Target: nitrite reductase small subunit from Halomonadaceae

Target sequence: MTATALKKDMNMADSPNSEAFENHASENNTAWQKVCTKADLVEYSGVAAWLETADGPAQVAIFYLPGGQQKQGDKLYALDHHDPFSNANVIARGIVGDLKGAPVVASPIYKQHFRLEDGQCLEDESVKLRTWKIEFKGDEVWVEGKPH

Starting binder: GDYFLELIKQGLPEEPSDLTLIMYLAIAAIEEEVPEEIKKKVFDAAKKRGFSYEVYYDEIFPGNYPRVKIKKN

Predicted structure:
Amino acid sequence: MTATALKKDMNMADSPNSEAFENHASENNTAWQKVCTKADLVEYSGVAAWLETADGPAQVAIFYLPGGQQKQGDKLYALDHHDPFSNANVIARGIVGDLKGAPVVASPIYKQHFRLEDGQCLEDESVKLRTWKIEFKGDEVWVEGKPH
Amino acid sequence: GDYFLELIKQGLPEEPSDLTLIMYLAIAAIEEEVPEEIKKKVFDAAKKRGFSYEVYYDEIFPGNYPRVKIKKN
Repeated sequence: MTATALKKDMNMADSPNSEAFENHASENNTAWQKVCTKADLVEYSGVAAWLETADGPAQVAIFYLPGGQQKQGDKLYALDHHDPFSNANVIARGIVGDLKGAPVVASPIYKQHFRLEDGQCLEDESVKLRTWKIEFKGDEVWVEGKPH
Repeated sequence: GDYFLELIKQGLPEEPSDLTLIMYLAIAAIEEEVPEEIKKKVFDAAKKRGFSYEVYYDEIFPGNYPRVKIKKN
């Protein structure tokens, strides 16, 4: 029995015949969730994670841009992993860059560029990736399930 | 278009930001269309500012598309 198995067994009835307390695990879709640790991140790049969101589960691309010697300069970004142009889950695999002072990611398939801060496609103003609030809590990475 | 590729083909700007240099380094590491003269300038500038890179492939998505991990020394 591992700690992970114990947490799964916390589908949490006060009595053997009741499941009422935890039947609504999906109700955490708007809550902040731990998605990974700092050790899981790749500097200046993205990793993909699963997130329970307000609109159901989603794959999220998490980008980590270290601030060098300034601790407050560290930046985390969470965007959709799904690329609507290629219809593939590839955004975290894109190259991160700087266009006109804004950090962006270029999707690997057709090279559309999305601003990390708000998900806006630079080539097509009608296209915008969802973003989520994301922050460090110590060495943990937490994402709010409500998209923006 | 591919704005990043078009920019790097014009050459490395004078005093690029760290993020710009990192972007150019990643592109130079994996894209065959970048002229070798430009690749050399990018690699030299990156080394001078303490950046290195490693090309790798995802375990979950083993495909034909390489990824670049960048570190500052």

Every complex described here is a computed model, and every binding outcome is a prediction drawn from it, not a measurement.

## Candidate 1

What do the binder mutations Phe61→Leu, in a loop, and Tyr65→Phe, in strand 2, do?

Result: Predicted binding is essentially unchanged, so the starting design remains the reference. Leu61 gains contact with target Val90 and Arg93. Phe65, lacking a hydroxyl, loses the hydrogen bond to target Lys111 and trades target Pro108 for Ile109. Gains and losses may cancel.

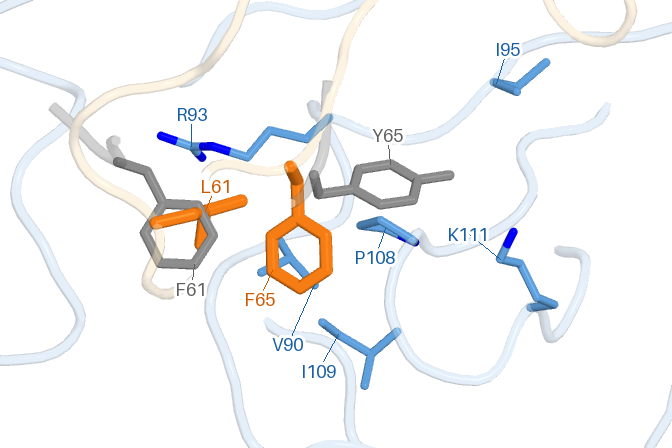
Phe61→Leu and Tyr65→Phe, with old side chains gray, new ones orange, and target residues including Arg93, Ile109 and Lys111 blue. Only one of the repeated predictions is pictured each time, with dashes for its possible hydrogen bonds; the text counts only contacts that most of the models share.

## Candidate 2

How does Arg67→Trp in strand 2 fare?

Result: It is predicted to bind far better and becomes the reference. Both side chains lie against target Arg93, but tryptophan is neutral, which probably relieves repulsion between positive charges. Binder Phe4 also gains contact with target Val96.

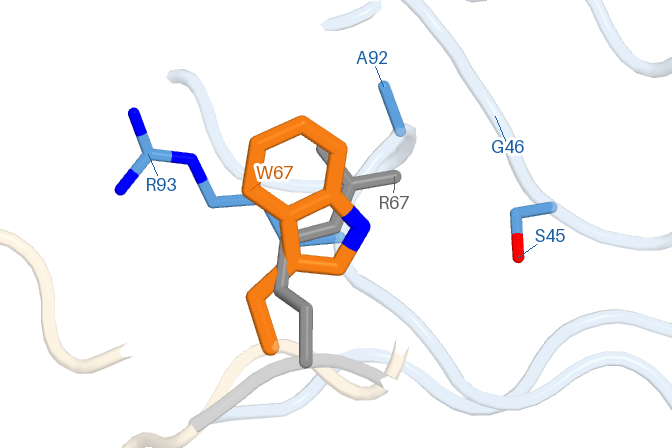
Arg67→Trp beside target Ser45, Gly46, Ala92 and Arg93.

## Candidate 3

What follows from Phe4→Ile in helix 1?

Result: Predicted binding is reduced. Phenylalanine covers a largely nonpolar target patch including Ile95, Leu99, Val104 and His113. The smaller, branched isoleucine reaches only Leu99, and binder Tyr3 loses contacts too, suggesting a poorer fit.

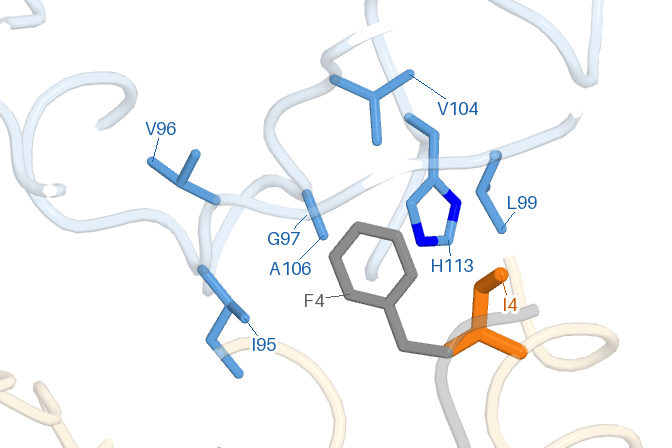
Phe4→Ile with target Ile95, Leu99, Val104 and His113.

## Candidate 4

What about Leu7→Trp in helix 1 with Ile70→Gln in strand 2?

Result: This is a far poorer predicted binder, with no reliable placement. In the reference, Leu7 meets target Leu99 and Ile70 meets target Tyr44. Added bulk or added polarity could spoil these contacts, but the effects cannot be separated.

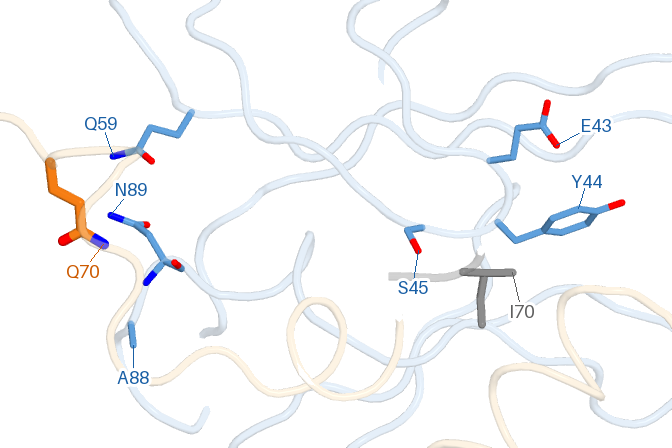
Ile70→Gln overlaid on the reference pose, near target Glu43, Tyr44 and Ser45.

## Candidate 5

What does Phe4→Asn do in helix 1?

Result: The predicted effect is negative. Asparagine's amide hydrogen-bonds to target His113, apparently too little here to replace the ring's broad nonpolar contact. Binder Tyr3 also loses target Leu122 and Glu123.

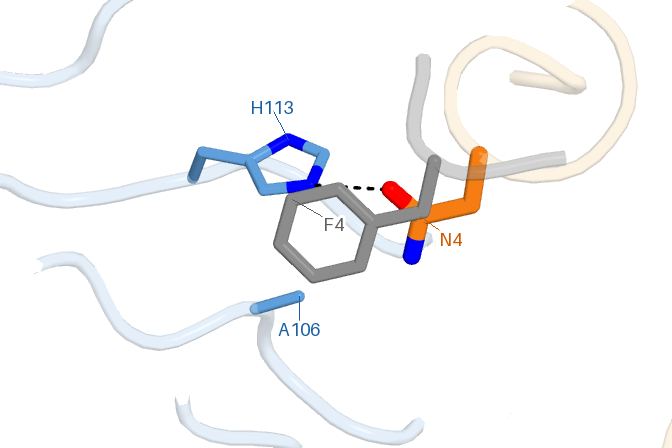
Phe4→Asn in the new pose, with target Ala106 and His113.

## Candidate 6

Does Met23→Asn in helix 2 matter?

Result: Predicted binding stays about level. Asn23 keeps contact with target Gly97 and hydrogen-bonds to the backbone of target Val96, so a polar group seems tolerable beside this strand. Other contacts come and go, and the reference keeps methionine.

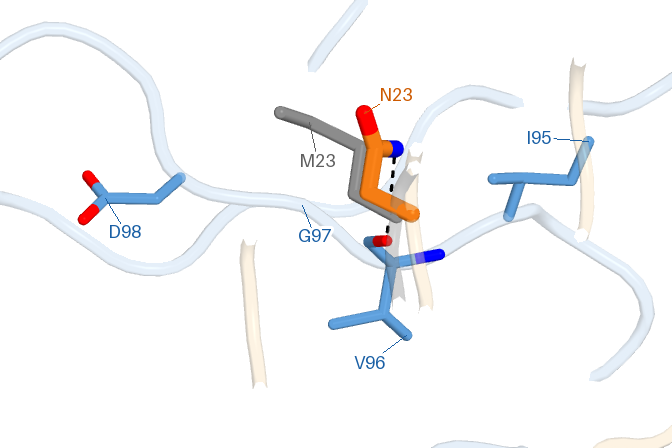
Met23→Asn along target Ile95 to Asp98.

## Candidate 7

How do Gly1→Gln at the N-terminus, Phe4→Asn and Leu7→Tyr in helix 1, and Tyr65→Leu in strand 2 combine?

Result: Predicted binding is improved, and all four enter the reference. The pose shifts, and Asn4 hydrogen-bonds to target His113. Tyr7 keeps target Leu99, adds His113 and hydrogen-bonds to Glu123, while binder Tyr3 moves onto target Lys111 and Gln112. Leu65 retains target Pro108 and Ile109, and Gln1 only grazes target Tyr110.

Since Asn4 alone is expected to hurt, its companions evidently compensate. Tyr7, offering both a ring and a hydroxyl, is a plausible contributor, but is never tested alone.

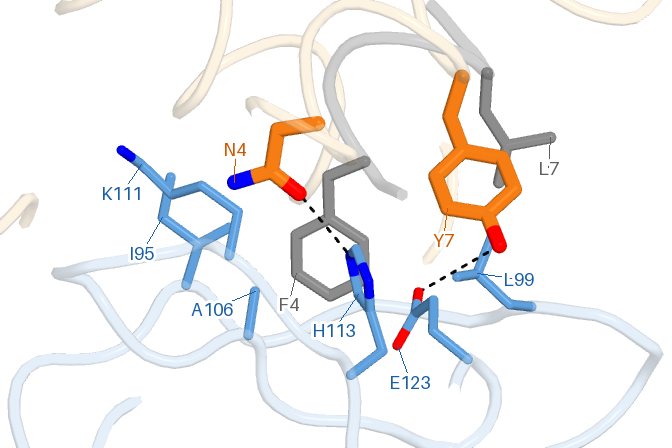
Phe4→Asn and Leu7→Tyr in the new pose, with target Leu99, His113 and Glu123.

## Candidate 8

What comes of Asp2→Glu in the N-terminal loop?

Result: It is predicted to bind far worse. Asp2 brushes target Lys111, whereas glutamate finds no lasting partner. Binder Tyr3 loses target Lys111 and Gln112, and Tyr7 loses target His113. The charge is the same, so extra length may unsettle the adjoining helix.

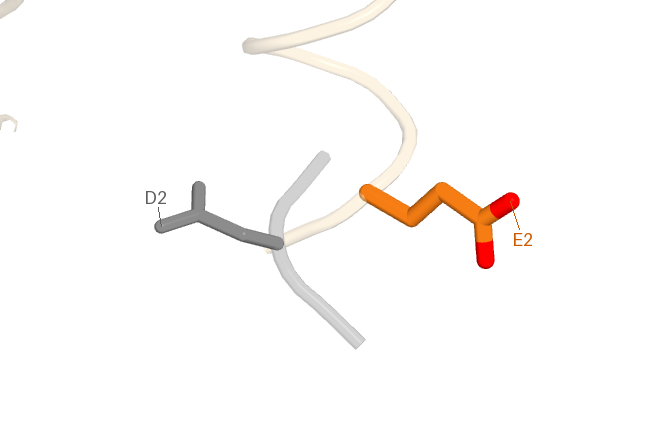
Asp2→Glu in the new pose, with no target residue close enough to draw.

## Candidate 9

And Asp2→Glu together with Tyr57→Glu in strand 1?

Result: Predicted binding is sharply reduced, and no dependable pose emerges. Tyr57 has no stable target contact in the reference. Glu2 alone could account for the drop, leaving the role of Glu57 unknown.

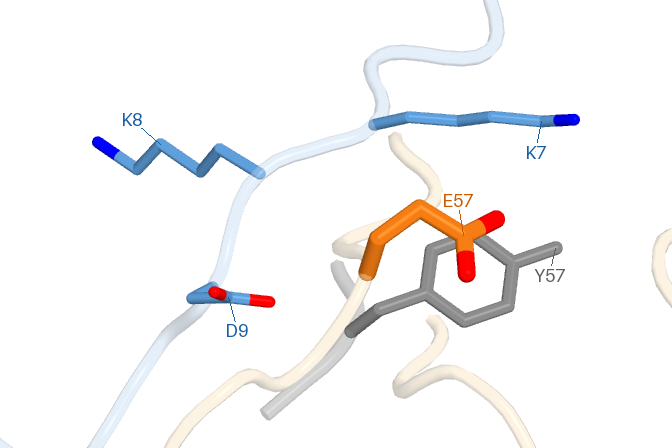
Tyr57→Glu overlaid on the reference pose, near target Lys7, Lys8 and Asp9.

## Candidate 10

What does the loop mutation Pro62→Gly do?

Result: The predicted effect is roughly neutral, and the reference stands. Flexible glycine gives up proline's contact with target Ile109, which therefore seems dispensable.

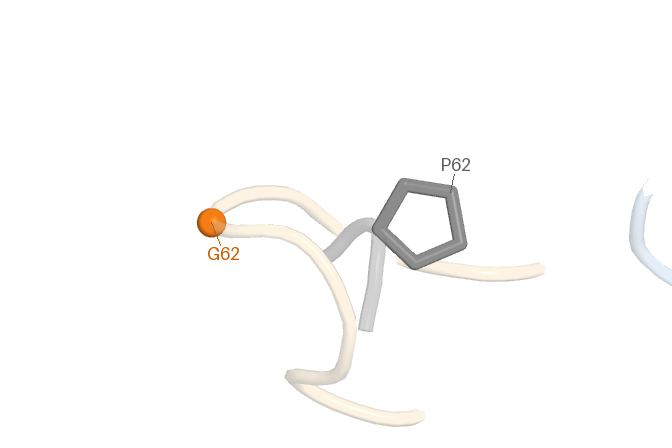
Pro62→Gly in the new pose, with no target residue close enough to draw.

## Candidate 11

How do Asp2→Leu in the N-terminal loop, Tyr3→Phe in helix 1, Ala26→Val in helix 2 and Tyr53→Phe in strand 1 fare?

Result: Together they are expected to hurt greatly, and the binder cannot be placed with confidence. They remove a negative charge near target Lys111, strip the hydroxyl from a ring touching target Gln112 and Glu123, and add bulk against target Ile95. Any of these might matter, while Tyr53 has no regular target partner.

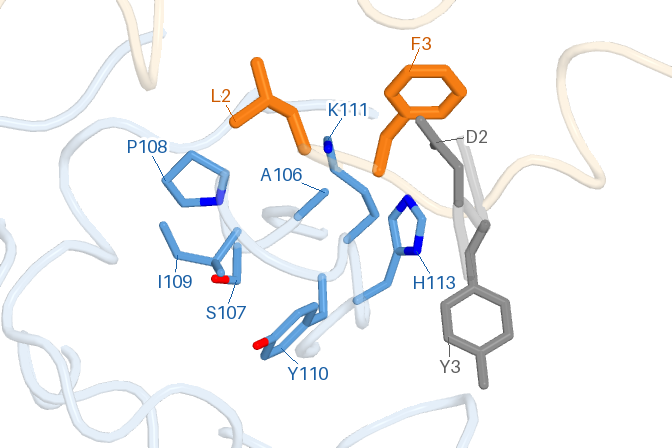
Tyr3→Phe and Asp2→Leu overlaid on the reference pose, near target Tyr110, Lys111 and His113.

## Candidate 12

What happens with Lys69→Val in strand 2?

Result: Predicted binding is about the same, so lysine stays. Its long side chain rests against target Val42, which the shorter valine only skims, apparently at little cost.

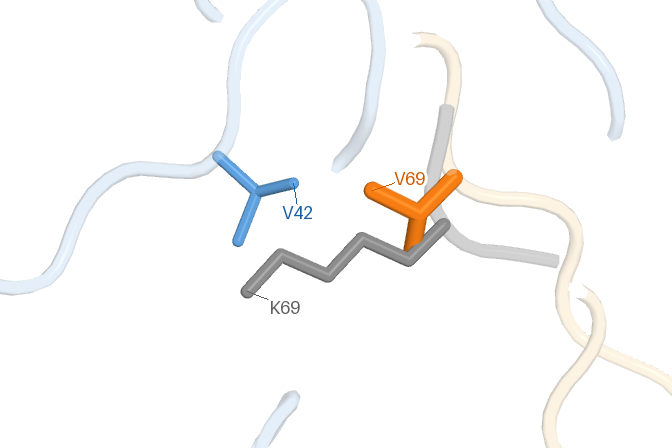
Lys69→Val beside target Val42.

## Candidate 13

What does the loop mutation Phe61→Leu do alone?

Result: It is predicted to bind about as well and is not kept. Leucine exchanges target Ala88 for Val90, Arg93 and Pro108. However, the pose shifts, binder Asp58 loses its salt bridge to target Arg93, and Leu65 leaves target Pro108, possibly offsetting the gain.

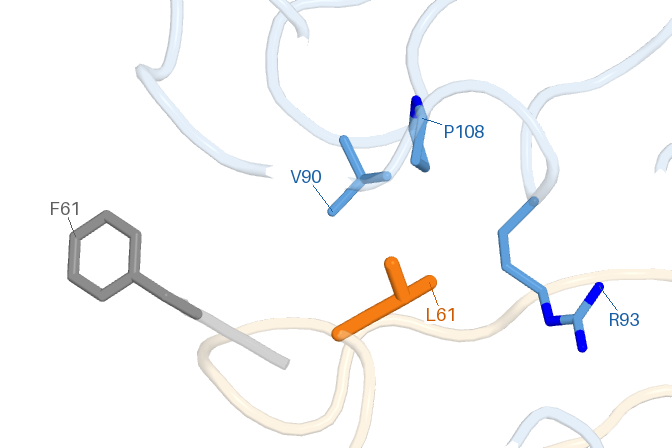
Phe61→Leu in the new pose, with target Val90, Arg93 and Pro108.

## Candidate 14

How does Lys47→Thr in helix 3 fare?

Result: Predicted binding is effectively unchanged, and the reference stands. Neither side chain consistently reaches the target, which probably explains the indifference.

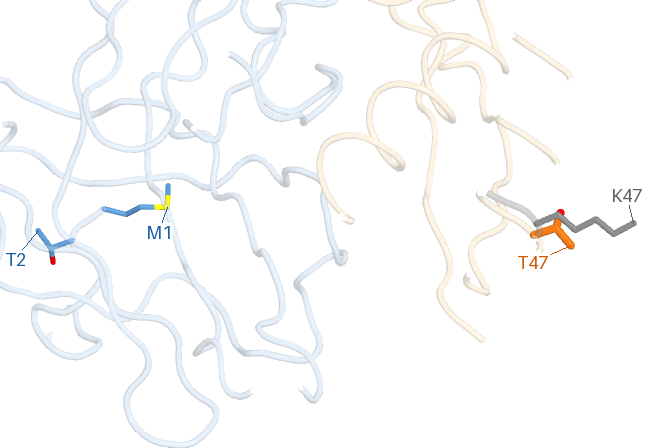
Lys47→Thr with target Met1 and Thr2.

## Candidate 15

What happens when Pro62→Gly and Lys69→Val are paired?

Result: This is a better predicted binder and becomes the reference, although each mutation alone is neutral. Gly62 gives up target Ile109 and Val69 scarcely reaches target Val42. Binder Leu19 and Leu65 also lose target Tyr44 and Ile109, respectively. The contacts do not explain the improvement.

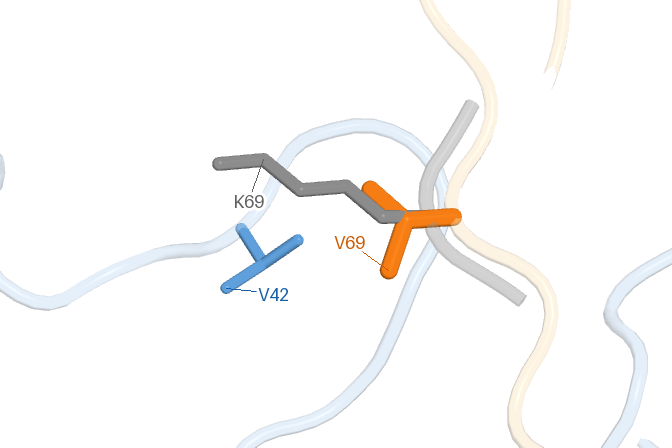
Lys69→Val, one of the pair, beside target Val42.

## Candidate 16

What about Asn4→Leu in helix 1 with the reversions Gly62→Pro, Trp67→Arg and Val69→Lys?

Result: The predicted effect is strongly negative. Leu4 touches target Ala106 and Lys111 but loses the hydrogen bond to His113. Arg67 hydrogen-bonds to target Ser45 and the backbone of Gly46 and Ala92, yet returns positive charge beside target Arg93. Pro62 regains target Ile109, and Lys69 grazes target Val42. Repulsion probably contributes, though no mutation is isolated.

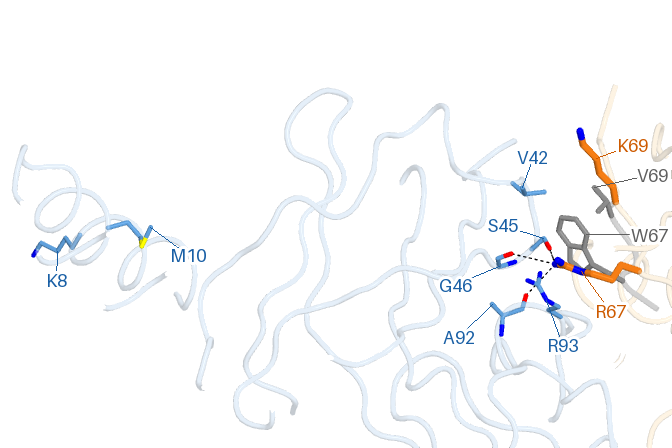
Trp67→Arg and Val69→Lys with target Val42, Ser45 and Arg93.

## Candidate 17

What does Val55→Trp do in strand 1?

Result: It is predicted to bind worse. Valine lightly touches target Ala5, while tryptophan holds no target contact. Despite gains elsewhere, binder Trp67 loses target Val42 and its hydrogen bond to Ser45, suggesting that the bulk disturbs how strand 2 sits.

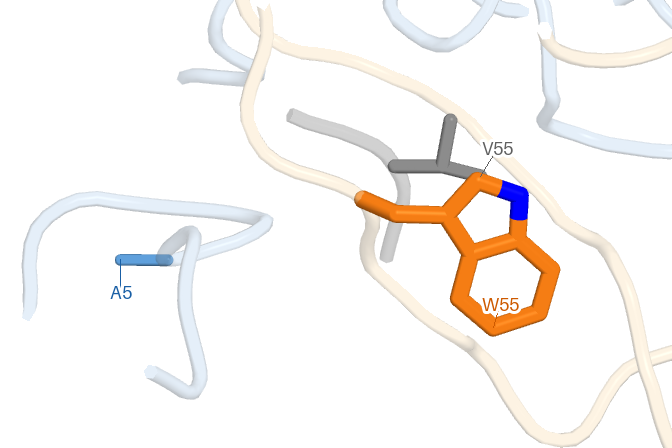
Val55→Trp near target Ala5.

## Candidate 18

And Val55→Asp at the same position?

Result: Predicted binding is greatly reduced. Aspartate finds no steady partner and the pose shifts. Binder Trp67 again loses target Val42 and Ser45, and Ile70 loses target Tyr44. Both replacements suggest that a compact, nonpolar residue here supports the interface indirectly.

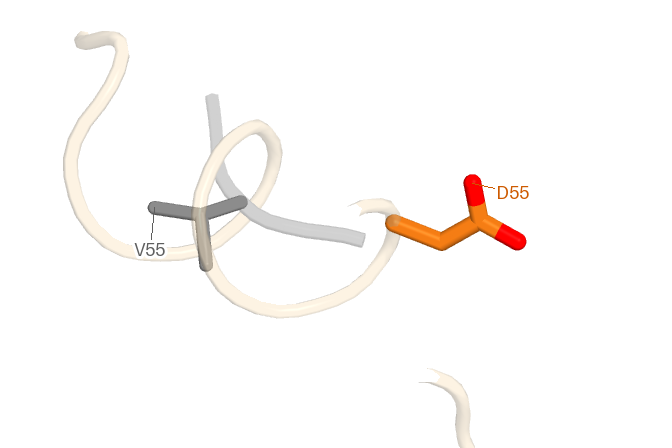
Val55→Asp in the new pose, with no target residue close enough to draw.

## Candidate 19

What do the reversions Asn4→Phe and Trp67→Arg do together?

Result: They give a poorer predicted binder. The pose shifts and Phe4 recovers its nonpolar patch, but binder Tyr7 loses target His113. Arg67 trades target Val42 and Ser45 for backbone hydrogen bonds to Gly46 and Ala92. Its charge beside target Arg93 may outweigh the gains, although neither reversion can be singled out.

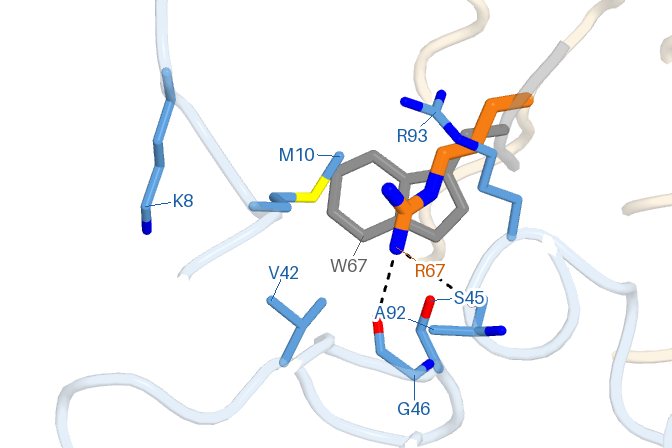
Trp67→Arg with target Val42, Ser45, Gly46, Ala92 and Arg93.

## What the predictions favor

The best design is candidate 15, predicted to bind far better than the start, with a confidently modeled interface. It carries Gly1→Gln, Phe4→Asn, Leu7→Tyr, Pro62→Gly, Tyr65→Leu, Arg67→Trp and Lys69→Val.

Final binder: QDYNLEYIKQGLPEEPSDLTLIMYLAIAAIEEEVPEEIKKKVFDAAKKRGFSYEVYYDEIFGGNLPWVVIKKN

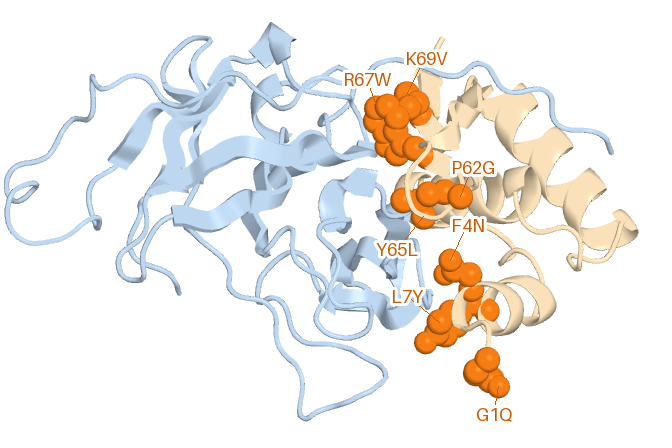
The final complex, with the target pale blue, the binder pale orange and the mutated side chains as orange spheres.

The clearest preference is for a neutral aromatic, tryptophan, at binder position 67 against target Arg93. In helix 1, the predictions favor Tyr3, Asn4 and Tyr7 as a set, bringing rings and hydrogen-bonding groups to target Leu99, Lys111, His113 and Glu123. Without the accompanying mutations, position 4 prefers phenylalanine to isoleucine or asparagine. Gly62 and Val69 are likewise favored only together.

The modeled interface also relies on nonpolar side chains: binder Leu19, Met23 and Ala26 along target Ile95 to Leu99, binder Ile22, Phe51 and Ile70 around target Tyr44, and binder Leu65 at target Pro108. The binder's acidic Glu31 and Asp58 pair with target Lys111 and Arg93, respectively. Most of these positions are not tested individually, though 23 tolerates asparagine.

The predictions favor keeping the short, acidic Asp2 and the compact Val55, even though both hardly meet the target. They argue against glutamate at position 2, bulk or negative charge at 55, and a positive charge at 67.